A loop tyrosine stands out on this face of bacterial serine acetyltransferase, its large ring lying beside a helical patch rich in alanine and glycine. A 68-residue minibinder is modelled across that surface.

Target sequence: MPLEDGMMAKDRSQRLRRLTAAVVENYRILGGINRLGEKDLPSQQAVVTILEKLQALLFPGYHGEPVPRDADLDLLVGSRLDNLQRQLARTMERTLAFCRSQGHACRHLEPRKEGGPPADLRETSRRLSLEYLECLPRVRSLVDTDVQAAFEGDPAATNTEEIILCYPGVQATTVHRLAHPLYRMGIPLLPRIMSEWAVHDGVTIYANATILGGETVIGKGAVVGGGTWITSSVAPGQKVTSVTPGGDGGGA

Starting binder: PDHLSKPEFRAAHREYVRLLFQTLNDNPDMNLADANAAVAKQMGLSPKISEDLFSGFFTGRFPGDDDN

Backbone model:
Amino acid sequence: MPLEDGMMAKDRSQRLRRLTAAVVENYRILGGINRLGEKDLPSQQAVVTILEKLQALLFPGYHGEPVPRDADLDLLVGSRLDNLQRQLARTMERTLAFCRSQGHACRHLEPRKEGGPPADLRETSRRLSLEYLECLPRVRSLVDTDVQAAFEGDPAATNTEEIILCYPGVQATTVHRLAHPLYRMGIPLLPRIMSEWAVHDGVTIYANATILGGETVIGKGAVVGGGTWITSSVAPGQKVTSVTPGGDGGGA
Amino acid sequence: PDHLSKPEFRAAHREYVRLLFQTLNDNPDMNLADANAAVAKQMGLSPKISEDLFSGFFTGRFPGDDDN
């Protein structure tokens, strides 16, 4: 019936129009979770991309970016660092601008010299991104000792490739070590976003995992049962358990 | 003692992981082997229990998990 098709299309259109009006009114009444018209919201995806590139730099050949057999390593590493510095600086600048717009306290918003001009966020972010990246050789040295500790501490370990690819404790420690210099430098938001991404990625890693020191990654007192798949952050004291795995077929 | 029941080991593992990352947070240049030794001392762990907790942290597996 031609009228039936027209009536179904008209019904859908009317219902969507009413729903649109209801949602827009809801925005007007409940504005506390809106971010309309703002340009300075930090991108979680940009932070995750930066973290993935940092990991690829720590573990060349393991995390998505191949290293050709005949690569000029100075050129390769230099290109990766140049790209990473630009991405990190842009993300830091957006984060600092967001904090300034919200009136949040942050030492990097203050003049560098007493009585000097207000902080130039672009130049500040360029400087901070370089200072962070200069920590990478030390971070990599520590991560190397973590891999070695895992190899020596697990009698079942047979090679470092398996440890880097599959050992959730090494993965969690690596993210912690990458996030910690940002935390120590007083960079807002970024170290927490990195740590929470690691929690999502490693949701099956720790039975009863409770925490990466203080308030940063997994809420203090949280309990994560063995074989449990978690797709969202775990709040302080939250308990997540399963008798059998409920996720995509178990972890590594 | 060199042996804990499964519930005791799980409770110890949760506390161990908490203290391990607290130690790394407070001592950012400490390697995991030194952090493990510090946590084991703080918890009063026997060498066997310390080894099992350290290995379990890395692998995500408890002793006896494969006995199911």

Every structure and outcome here comes from computation, and none has been measured. Residues numbered up to 68 below are the binder's, and higher numbers are the target's.

The tyrosine, Y167, meets F58 and T59 of the binder's helix 3. Helix 1 lays F21 and N25 along the target helix carrying H176 and H180, the following loop reaches R138 and R177, and helix 2 supplies L32. Each candidate is made from the best design so far, called the baseline, and compared with it.

## Candidate 1: F21V

F21, on helix 1, rests its ring against the target's A172, T173 and H176. With valine in its place, computed binding goes down, and no reliable pose emerges. The short, branched side chain probably cannot span the surface the ring covers. F21 stays.

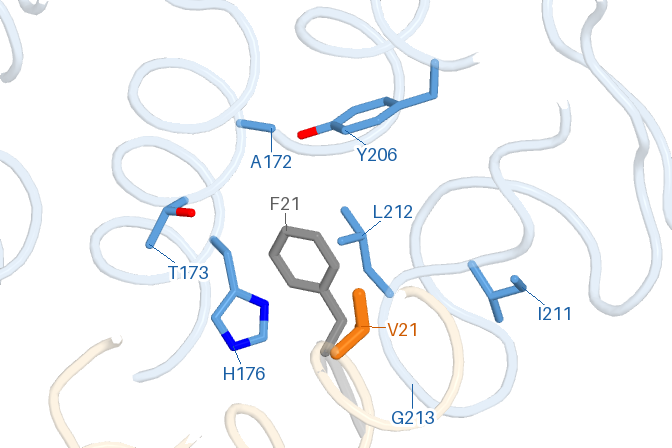
F21V laid onto the earlier pose, with the old side chain gray, the new one orange and target residues, including A172, T173 and H176, blue. Each close-up shows one of several predicted models, with close polar atoms joined by dashes; a bond that most other predictions lack is treated as absent in the text.

## Candidate 2: N25H

A turn further along helix 1, N25 hydrogen-bonds to H180, partly through backbone. Histidine here is computed to be favorable. It keeps the backbone bond and lies against H180 and Y183, while a shift in pose brings L24 onto H176. A ring may suit these aromatic neighbours better than a small amide does. N25H enters the baseline.

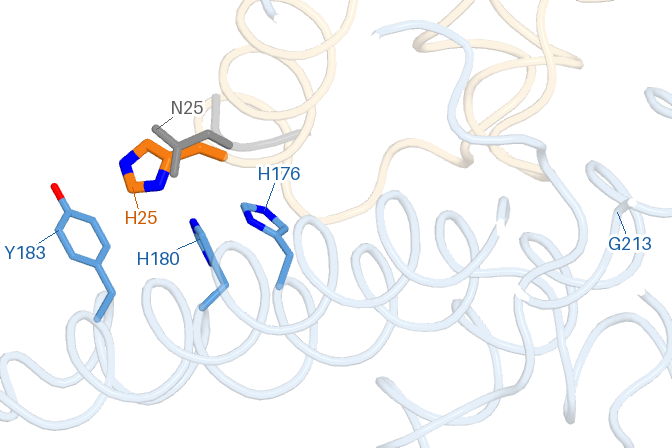
N25H beside the target's H176, H180 and Y183.

## Candidate 3: N31Q

Loop residue N31 only grazes T145 and R177. Lengthening it to glutamine leaves computed binding about level. Q31 does settle against T145, but that contact seems to add little, and the baseline keeps asparagine.

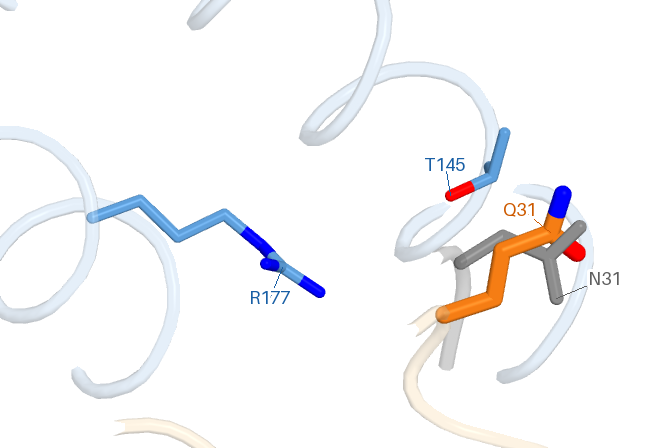
N31Q with the target's T145 and R177.

## Candidate 4: L24E

L24 on helix 1 now leans on H176. Exchanging it for glutamate is expected to hurt badly, and the binder can no longer be placed with confidence. A likely cause is the cost of stripping water from a carboxylate where a nonpolar side chain used to sit. Leucine remains.

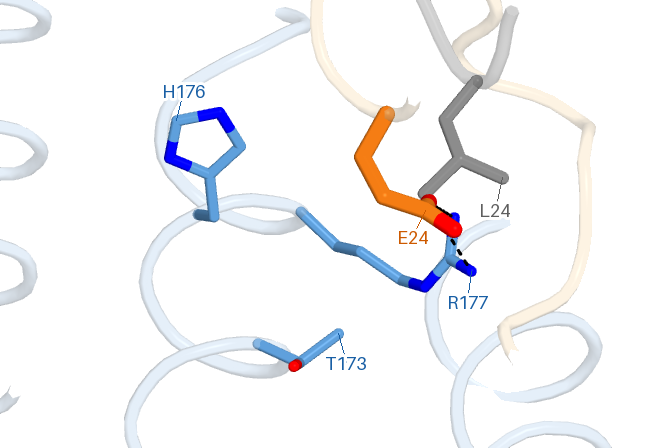
L24E near the target's T173, H176 and R177.

## Candidate 5: S55R

S55, on helix 3, scarcely reaches G153, D154 and P155. Computed binding goes up with arginine. R55 lies against D154, although F21 loses touch with T173. Longer reach probably helps, as may positive charge near an aspartate, but no salt bridge is modelled. S55R is carried forward.

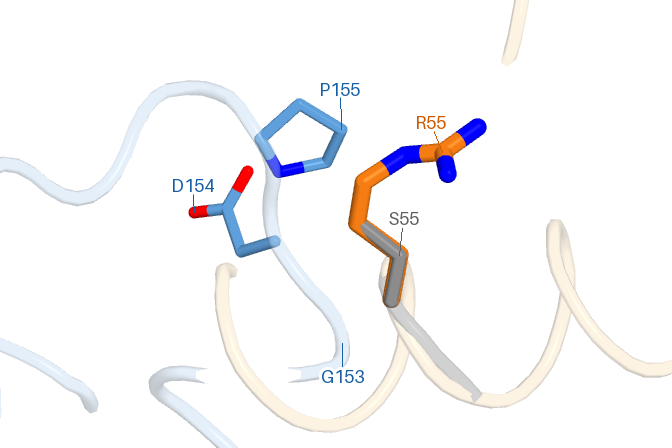
S55R by the target's G153, D154 and P155, with the old binder laid onto the new pose.

## Candidate 6: F21V+T59L

In this baseline F21 contacts A172 and H176, and T59 on helix 3 contacts Y167. The paired mutations are strongly disfavored by the calculation, which finds no dependable pose. F21V already hurt by itself in the starting design, so it plausibly contributes, while the share of T59L is unknown. Neither is kept.

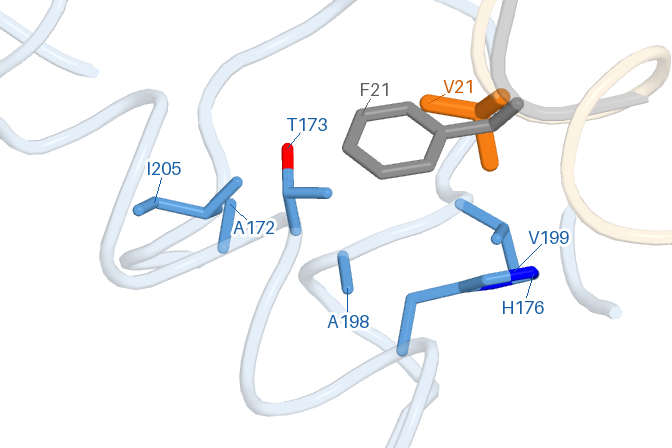
F21V from this pair laid onto the earlier pose, near the target's A172, T173 and H176.

## Candidate 7: L32F

L32, on helix 2, nestles against D146 and T173 and makes a backbone hydrogen bond to D146. Phenylalanine is computed to be unfavorable. The ring touches D146 and A149 but gives up T173 and the hydrogen bond. Gains elsewhere, F21 on T173 and F54 on A149 and G153, do not compensate. The bulkier ring may be unable to sit as leucine does, and L32 stays.

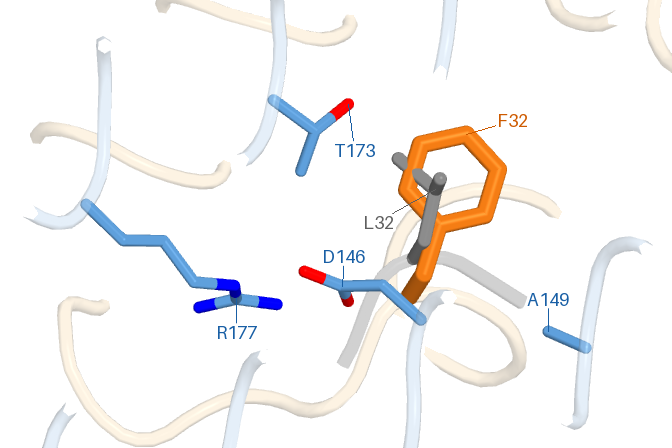
L32F among the target's D146, A149, T173 and R177.

## Candidate 8: L32K

The same leucine, lying against D146 and T173, now becomes lysine. Computed binding drops steeply, with no trustworthy pose to inspect. Despite the nearby aspartate, this spot appears to call for nonpolar packing more than an opposite charge. The baseline is unchanged.

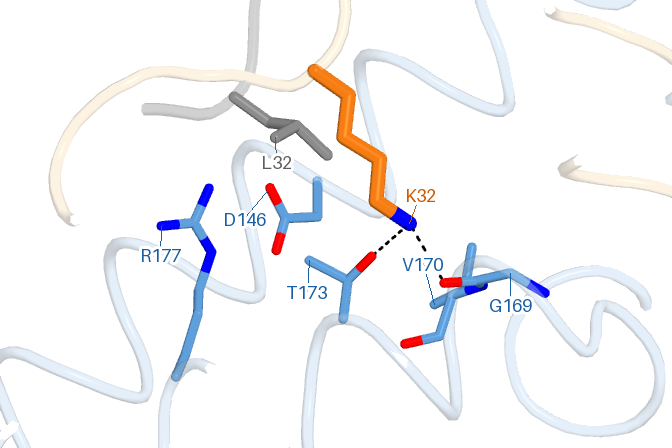
L32K with the target's D146, V170, T173 and R177.

## Candidate 9: R14Y+T59W

R14 on helix 1 has no lasting contact with the target, whereas T59 touches Y167. Together, these mutations are expected to hurt. Y14 finds no steady partner, W59 keeps Y167 and adds a hydrogen bond to D154, and the pose shifts. The contacts do not explain the decline, and neither mutation can be singled out. Both are dropped.

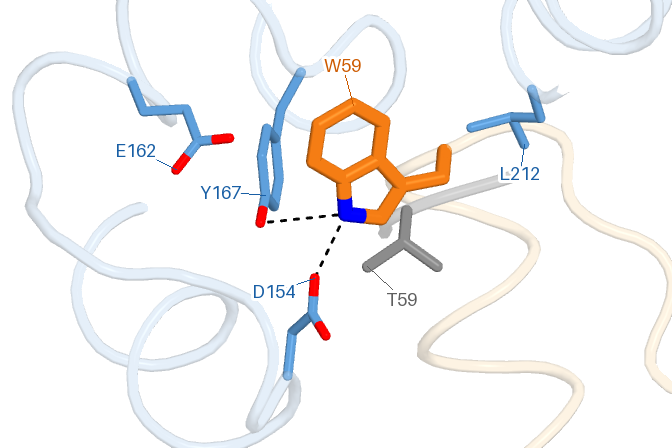
T59W near the target's D154, E162 and Y167.

## Candidate 10: F58L

F58 on helix 3 covers A149, A150, Y167 and V170, and its backbone hydrogen-bonds to that of G169. The calculation favors the smaller leucine. L58 retains A150, Y167 and the backbone bond. Meanwhile F21 regains T173, F54 meets G153, and F57 forms its own backbone bond with G169. Less bulk may let neighbouring residues settle closer to the target. F58L joins the baseline.

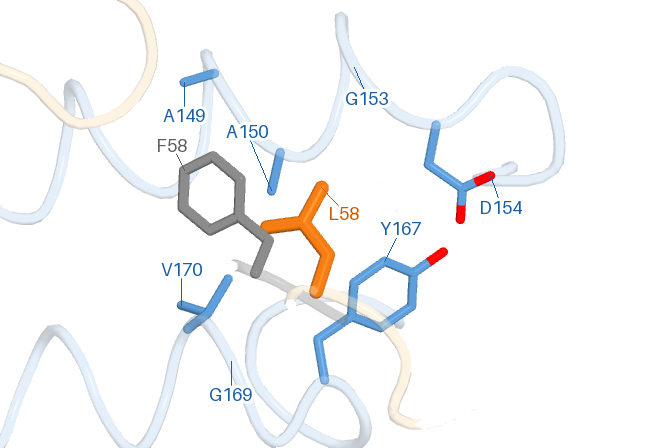
F58L among the target's A149, A150, Y167, G169 and V170.

## Candidate 11: V17M

V17 on helix 1 sits against the target's Y206. With methionine, computed binding goes down. M17 still touches Y206, but the pose moves, perhaps because the longer side chain needs more room. Valine is retained.

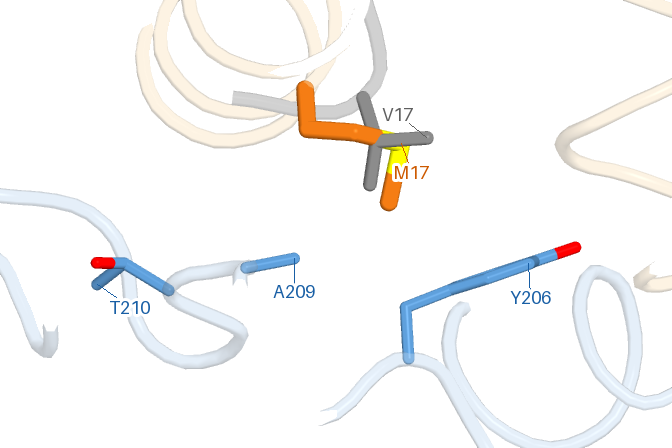
V17M beside the target's Y206, A209 and T210.

## Candidate 12: N31T

N31 makes only glancing contact with T145, D146 and R177. Threonine is computed to be roughly neutral. Like glutamine earlier, it rests on T145 without evident benefit, suggesting a position tolerant of uncharged polar side chains. The baseline stands.

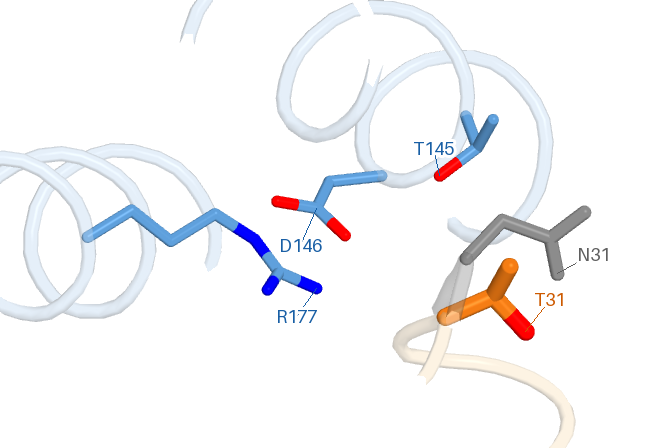
N31T with the target's T145, D146 and R177.

## Candidate 13: E51A+G56S

Both positions lie on helix 3, where E51 has no consistent target partner and G56 just brushes Y206. The pair is expected to help. Neither new residue holds a steady contact, so the interface offers no explanation. Replacing a flexible glycine might steady the helix, and removing a negative charge might matter too, but their effects cannot be separated. Both pass into the baseline.

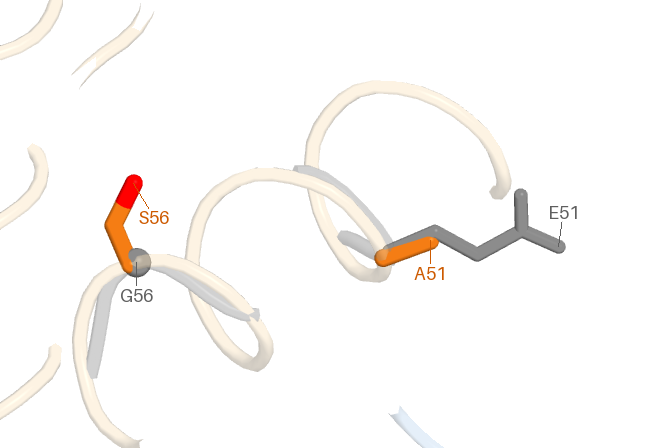
E51A+G56S on the binder, with no target residue near enough to draw.

## Candidate 14: L32R

L32 still contacts D146 and T173, with its backbone bond to D146. Arginine is computed to be highly unfavorable. R32 forms a salt bridge with D146 and lies along T145, D146 and A149, but its backbone bond moves to T145 and the pose shifts. P28 loses a backbone bond to R177, while H25, N31 and F54 gain contacts. As with phenylalanine and lysine, the replacement seems unable to reproduce leucine's fit, and a salt bridge does not make up for that. L32 is kept.

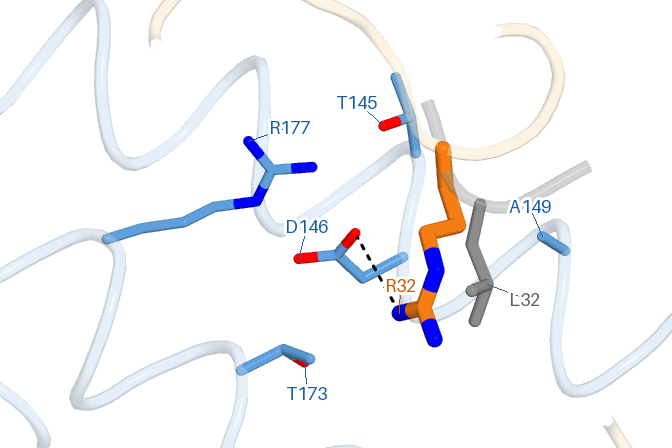
L32R among the target's T145, D146, A149, T173 and R177.

## Candidate 15: D29I+F57G

Loop residue D29 forms a salt bridge with R138, and F57 on helix 3 lies over G169. Mutating both sends computed binding sharply down. I29 merely skims L142, and G57 hardly reaches G169 and I205, although H25 gains a backbone bond to H176. The lost charge pair, the missing ring or a more flexible helix could each be responsible. Neither mutation is adopted.

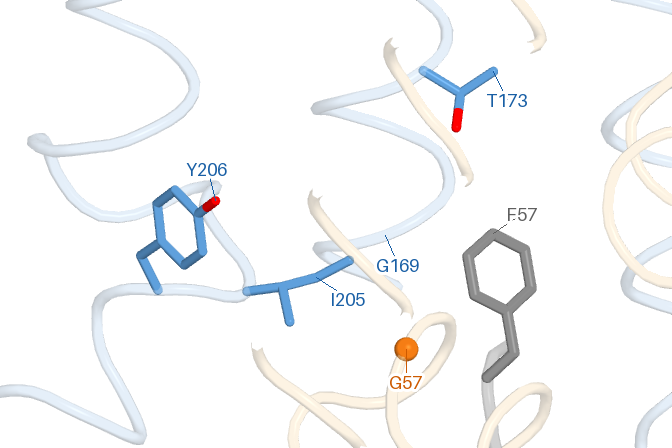
F57G near the target's G169, T173, I205 and Y206.

## Candidate 16: A40I

A40 on helix 2 makes no sustained contact with the target. Isoleucine leaves computed binding essentially unchanged, and it too lacks a steady partner. The pose shifts, bringing R10 onto T210 and taking L32 off T173, changes that may offset each other. Alanine stays.

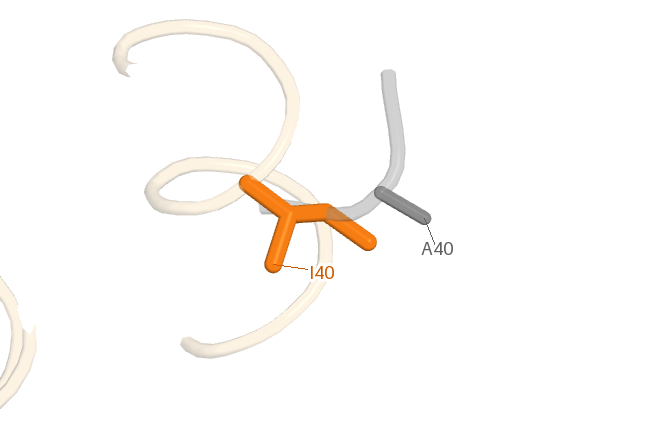
A40I on the binder, with no target residue close enough to show.

## The resulting design

The best design overall is candidate 13, which carries N25H+E51A+S55R+G56S+F58L. Its computed binding is far better than that of the start, and its interface is predicted with confidence.

Final binder: PDHLSKPEFRAAHREYVRLLFQTLHDNPDMNLADANAAVAKQMGLSPKISADLFRSFLTGRFPGDDDN

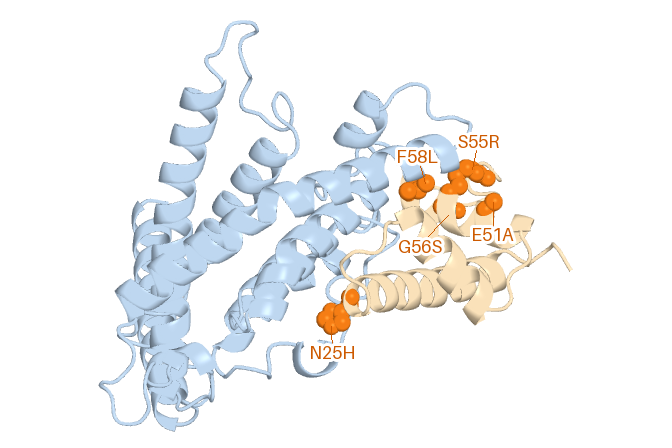
The whole final complex, with the target pale blue, the binder pale orange and side chains that differ from the start as orange spheres.

The predictions favor broad packing along the target helix from A172 to Y183: an aromatic ring at binder position 21, a nonpolar leucine at 24, and histidine at 25 against H180 and Y183. In the favored loop, P28 and M30 make backbone bonds to R177, and acidic D29 pairs with R138. At 32, leucine is preferred to every replacement tried.

Around Y167 and the small residues nearby, the favored design has rings at 54 and 57, arginine at 55 reaching D154, leucine in preference to phenylalanine at 58, and threonine at 59. Positions 31 and 40 appear tolerant.

The calculations argue against charge at 24 or 32, a bulky ring at 32, valine at 21 and methionine at 17. They also suggest leaving D29, F57 and T59 in place, though that evidence comes only from paired mutations.